Tuning a minibinder against an alpha/beta hydrolase

The target is an alpha/beta hydrolase, or possibly one domain of it. Its binding site combines an exposed beta strand with a patch of aromatic side chains, flanked by an arginine and an aspartate.

The target sequence: MTSFPTTRRRQLSRATRNPPRRFHLVRHVDISGVSGTGIVAEGVEWSDSTVTLRWTGDYPTTTVWQDGIPALLAVHGHQGATAIHWLDP

The starting minibinder, 73 residues long: MSEDYLLIKVTKIDPKTGKTATSFVLLDKNGKVRGYGVEQPEIPITYEEFKEELRKGLEKVPNLPVEEILKQL

Modelled complex:
């Protein structure tokens, strides 16, 4: 079955409580030998603390984290080899 | 990861290059998806391929409601 989403043109009220925060996921150790240290992904912590993370590279993909940064780091932190660098306060 | 999560990972390997893509899903004790996606892909993987890769791993866990989990994705 194919779904076609209906575009809603309603002006949405923007939430002002906890603005989303942007971040980079930074690799401190290059385990794969593909590149040195650096930014491997970018993401947003949303106002409800959930996270979306987008891997940078030739085949970018997005991952979803309902329990936010702690769950993300439990899977991708690699004992501190990969860490969060916040772009927003 | 705490004892409250089940992490399922499935790695697809291109035999010609050795490059990989790892599909994952995090489940809580109630079978709700708390995280999902493809980790650090070195090869392209479509959304349908991602779900098929996950199915392989989910089917290895006895008594797991595979179709109900995949519906959450």
């Amino acid at each position: 079955m194919t779904s076609f989403p209906t575009t809603r043109r309603r002006q949405l009220s923007r939430a002002t409580r906890n603005p989303p925060r942007r971040f980079h996921l930074v690799r401190h150790v290059d385990i794969s030998g593909v590149s040195g240290t650096g930014i491997v992904a970018e993401g947003v912590e949303w106002s409800d603390s959930t996270v979306t993370l987008r891997w940078t590279g030739d085949y970018p993909t997005t991952t979803v984290w309902q329990d936010g940064i702690p769950a993300l780091l439990a899977v991708h932190g690699h004992q501190g080899a990969t860490a969060i660098h916040w772009l927003d306060p | 990861m705490s004892e409250d999560y089940l992490l399922i990972k499935v790695t697809k390997i291109d035999p010609k290059t050795g490059k990989t893509a790892t599909s994952f899903v995090l489940l809580d004790k109630n079978g709700k998806v708390r995280g999902y996606g493809v980790e650090q892909p070195e090869i392209p993987i479509t959304y349908e391929e991602f779900k098929e890769e996950l199915r392989k791993g989910l089917e290895k866990v006895p008594n797991l409601p595979v179709e109900e989990i995949l519906k959450q994705l």

At the start, the binder's third strand pairs with the target's, with backbone hydrogen bonds from binder Arg34 and Tyr36 to target Gln66 and Val64. The loop that follows lies across target Trp55, Tyr59 and His76, while the binder's second strand covers target Trp65.

Each round makes one substitution in the current lead, the best design so far. All structures and outcomes here are computed from predictions of the binding interface, not measured.

What happens with aspartate in place of Gln40, in the binder's interface loop? Predicted binding is much weaker. Glutamine hydrogen-bonds to target Arg27 and rests against Trp55, whereas the variant cannot be placed reliably on the target. A second negative charge beside binder Glu39 may be unfavorable, and the starting design stays.

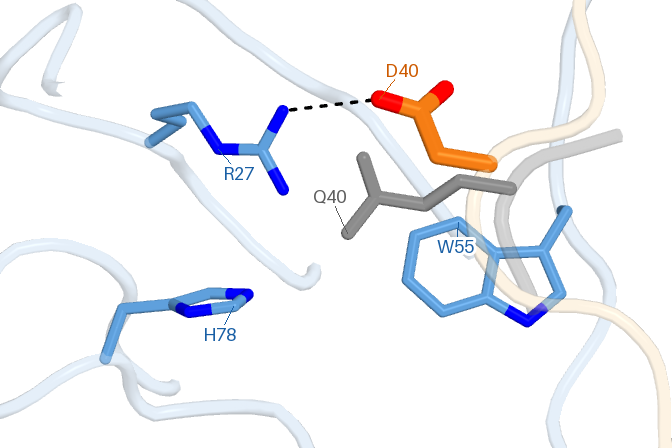
Aspartate (orange) in place of Gln40 (gray), with target Arg27, Trp55 and His78 in blue. Here and below, any dashes link polar atoms that lie close in one sampled model; the text follows the consensus of the predictions, so the two can differ.

How does phenylalanine fare in place of Leu26, on the binder's second strand? The modelled interaction gets much weaker. Leucine sits against target Trp65, and with phenylalanine no dependable binding arrangement emerges. The larger, stiffer ring may not fit the available space, so leucine remains.

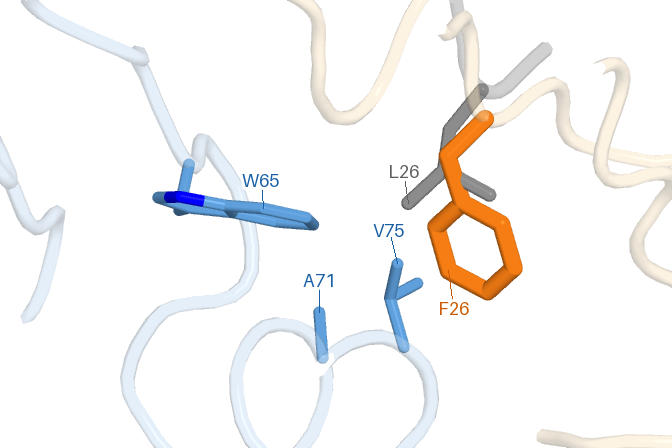
Phenylalanine in place of Leu26, with target Trp65, Ala71 and Val75.

What about leucine in place of Glu42, in the binder's loop? It is inferior by the score and is dropped. Glutamate only grazes target Val34 and Tyr59, and the variant's placement is uncertain. A position with so little target contact may offer a hydrophobic side chain nothing to bury itself against.

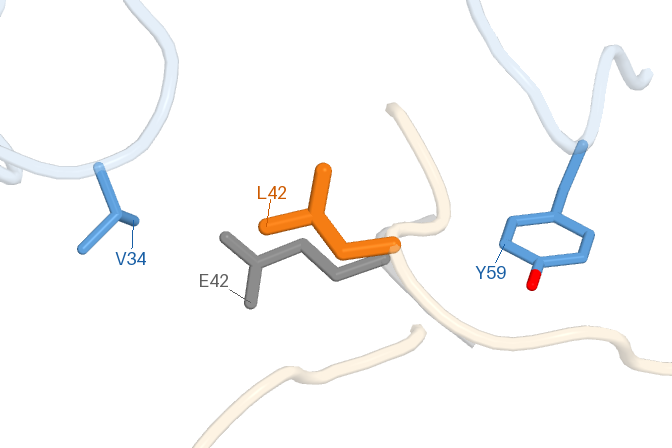
Leucine in place of Glu42, with target Val34 and Tyr59.

What does glutamine do in place of Phe50, in the binder's first helix? Predicted binding is far weaker, so phenylalanine stays. It has no consistent contact with the target, yet without it the binder finds no convincing position. The interface contacts do not explain this, though the ring may support the binder's own fold.

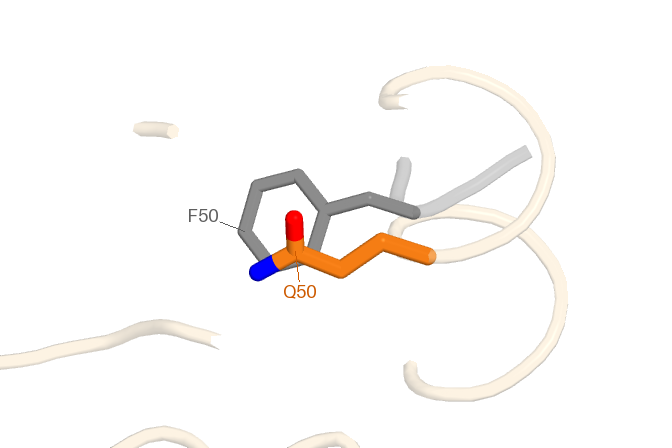
Glutamine in place of Phe50, with no target residue close enough to draw.

How does the design respond to valine in place of the binder's loop residue Pro44? The modelled interaction gets weaker, and proline is kept. Both residues lie against target Tyr59, but in the variant, binder Glu39 no longer packs against target His76. Proline's restricted backbone may help position the rest of the loop.

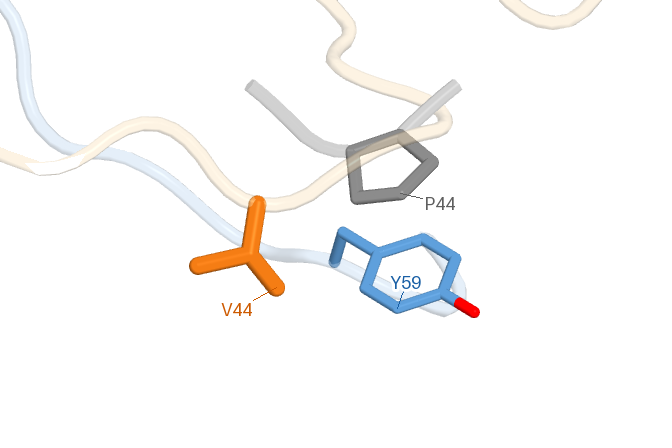
Valine in place of Pro44, with target Tyr59.

What comes of lysine in place of Arg34, on the binder's third strand? The variant is inferior by the score. Lysine preserves the backbone hydrogen bond to target Gln66, along with the packing and salt bridge to Asp67, so the contacts leave the difference unexplained. Arginine, which stays, may meet the carboxylate better with its broad, flat charged group.

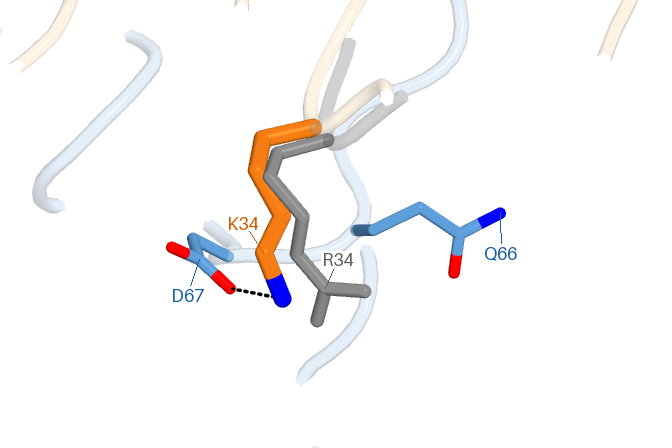
Lysine in place of Arg34, with target Gln66 and Asp67.

And glutamine in place of Gly37, on the same binder strand? Predicted binding is much weaker, leaving the current lead unchanged. Glycine just brushes target Thr62 and Thr63, while the glutamine variant yields no trustworthy complex. Glycine may have so little contact simply because it lacks a side chain, at a spot with no room for one.

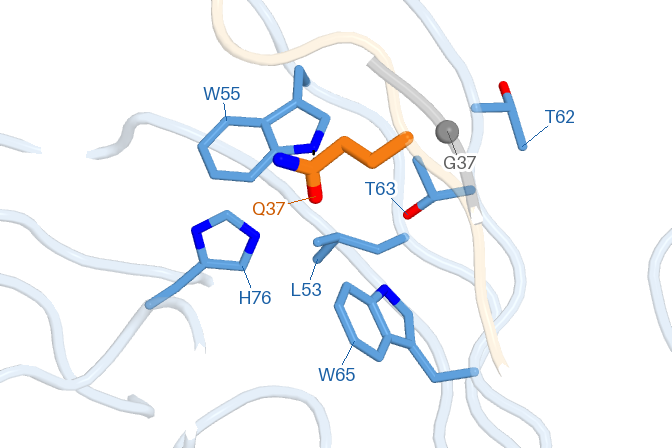
Glutamine in place of Gly37, with target Trp55, Thr62, Thr63 and Trp65.

What is the effect of proline in place of Glu39, in the binder's loop? Predicted binding is stronger, and this design becomes the current lead. Glutamate lies against target Trp55 and His76 and hydrogen-bonds to the histidine. Proline gives up that bond, keeps both packing partners and also reaches target Thr63. Elsewhere, binder Leu26 and Val38 lose their packing against target Trp65 and Thr61, respectively. A compact ring that fits this patch and stiffens the loop plausibly outweighs those losses.

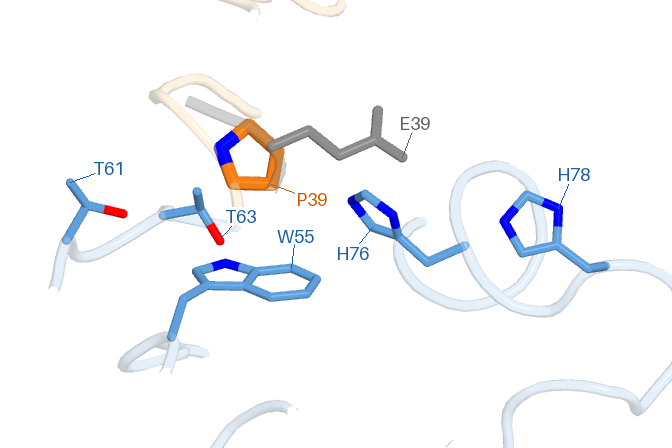
Proline in place of Glu39, with target Trp55, Thr63 and His76.

How does proline fare next door, in place of binder Val38? The modelled interaction gets weaker, so valine remains. The backbone hydrogen bond to target Thr61 survives, and proline even adds packing against that residue. The contacts do not account for the decline, but consecutive prolines may constrain the loop too much.

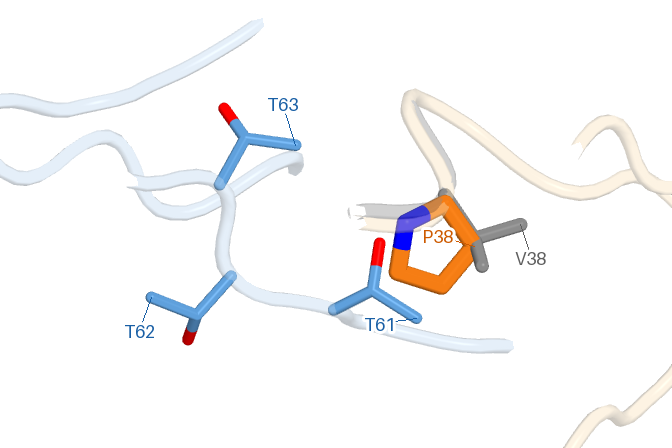
Proline in place of Val38, with target Thr61, Thr62 and Thr63.

What happens with valine in place of Gln40 in the binder's loop? It is far inferior by the score and is discarded. In the current lead, glutamine leans on target Trp55, while the valine variant has no well-defined bound position. A branched, nonpolar side chain may be a poor match for a site so near target Arg27.

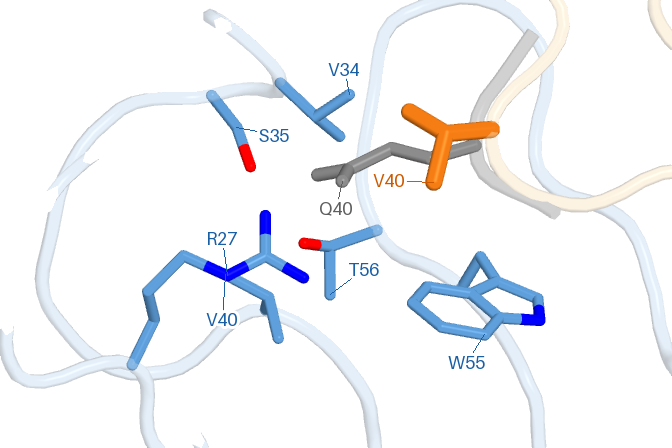
Valine in place of binder Gln40, with target Arg27, Val40 and Trp55.

What about threonine in place of Gly37, on the binder's third strand? Predicted binding is much weaker, and glycine stays. Its light contact with target Thr62 and Thr63 gives way to a complex too uncertain to interpret. Both a long side chain and a short, branched one now fare badly, suggesting that this position needs glycine's small size or backbone freedom.

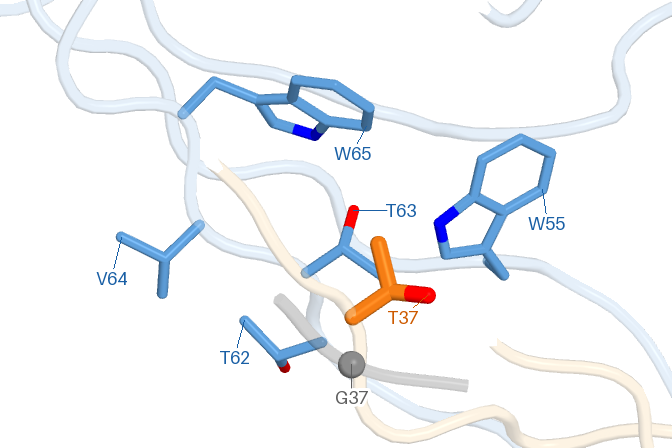
Threonine in place of Gly37, laid onto the earlier design's pose, with target Trp55, Thr62, Thr63, Val64 and Trp65.

What does arginine do in place of Lys32, in the loop before the binder's third strand? The modelled interaction gets stronger, and the substitution joins Pro39 in the current lead. Neither residue touches the target consistently, so the contacts offer no explanation, and the effect may be indirect.

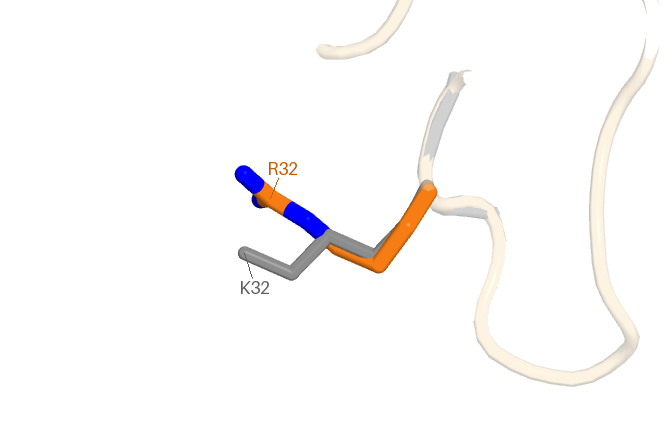
Arginine in place of Lys32, with no target residue near enough to show.

What if glutamate returns in place of binder Pro39? Predicted binding is weaker. The hydrogen bond to target His76 comes back, as does the packing of binder Val38 against target Thr61. However, position 39 loses target Thr63, and binder Gln40 loses a contact it has with target Val40 in the current lead. Proline stays, having been favored with either lysine or arginine at position 32.

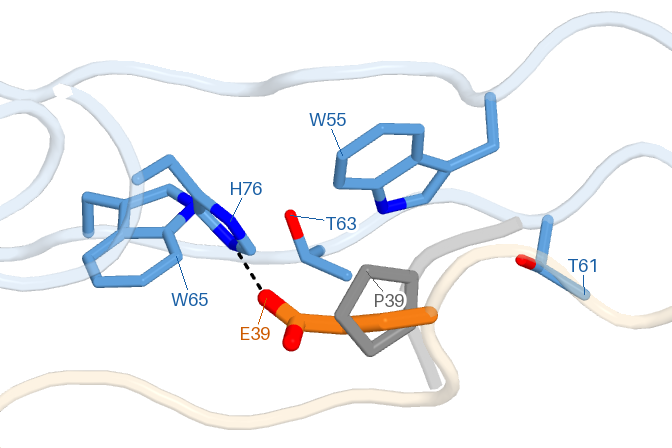
Glutamate in place of Pro39, with target Trp55, Thr61, Thr63 and His76.

How does tyrosine fare in place of Phe24, on the binder's second strand? The modelled interaction gets much weaker, so phenylalanine is retained. Either ring rests on target Thr63 and Trp65, but with tyrosine, binder Pro39 loses its contact with Thr63. The added hydroxyl may crowd this region or be costly to bury.

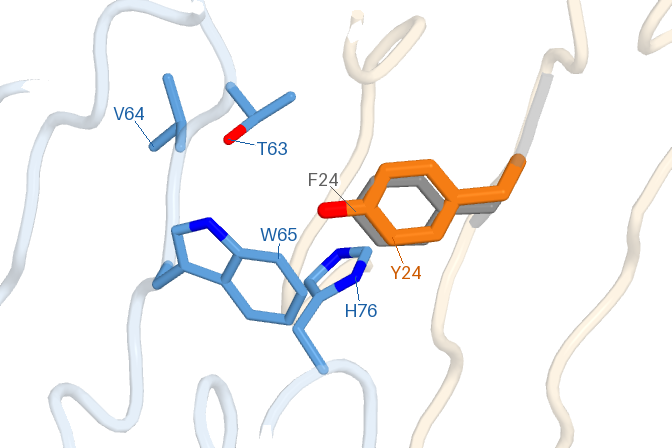
Tyrosine in place of Phe24, with target Thr63, Val64, Trp65 and His76.

What follows from threonine in place of Arg34, on the binder's third strand? The design is far inferior by the score and is set aside. Threonine keeps the backbone bond to target Gln66 and still touches Asp67, but the salt bridge is gone. Binder Gln40 also loses its contacts with target Arg27 and Val40. Taken with the milder setback from lysine, this suggests that positive charge matters here and that arginine presents it best.

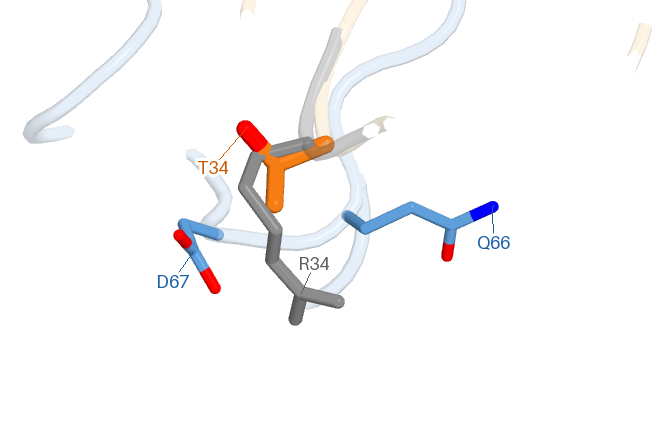
Threonine in place of Arg34, with target Gln66 and Asp67.

What does aspartate do in place of Gln40 in the current lead's loop? Predicted binding is stronger, and the substitution is carried forward. Glutamine's hydrogen bond to target Arg27 becomes a salt bridge, and packing against Trp55 persists, though contact with target Val40 is lost. The same substitution fares much worse in the starting design, which has Glu39 and Lys32. Perhaps Pro39 removes a competing negative charge or holds the aspartate in position, but no variant separates its role from that of Arg32.

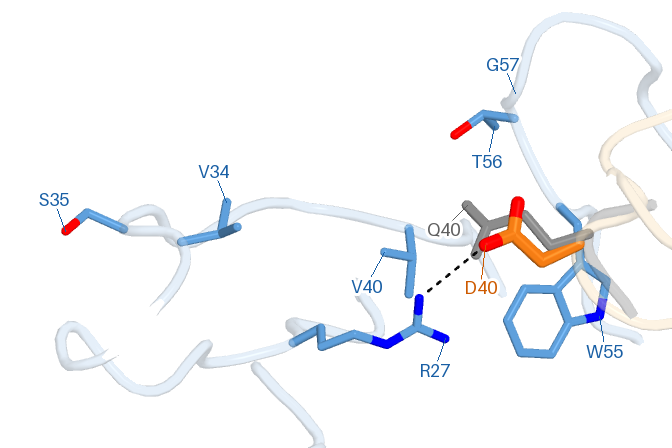
Aspartate in place of binder Gln40, with target Arg27, Val40 and Trp55.

The best design overall has arginine in place of Lys32, proline in place of Glu39 and aspartate in place of Gln40. It is far superior to the start by the score, and its interface is confidently predicted.

Its sequence: MSEDYLLIKVTKIDPKTGKTATSFVLLDKNGRVRGYGVPDPEIPITYEEFKEELRKGLEKVPNLPVEEILKQL

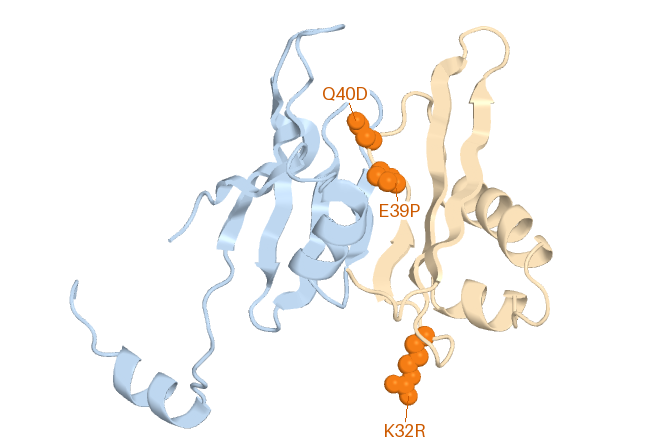
The final complex, with the target in pale blue, the binder in pale orange and the side chains that differ from the start as orange spheres.

Against this target, the predictions favor a binder that pairs its backbone with target Val64 and Gln66, here through Tyr36 and Arg34, and meets each flanking charge with its opposite. That means arginine at binder position 34 for target Asp67, and aspartate at 40 for target Arg27, although the aspartate helps only in the design that already has Pro39 and Arg32.

They also favor closely fitted nonpolar side chains on the aromatic patch: binder Phe24 and Leu26 against target Trp65, Pro39 against Trp55 and His76, and Pro44 against Tyr59. Binder Gly37, Glu42, Phe50 and Arg32 are worth keeping despite little or no target contact. The predictions argue against a side chain at binder position 37, a hydroxyl on the ring at 24, a bulkier residue at 26, proline at 38 beside Pro39, valine at 40 and loss of the positive charge at 34.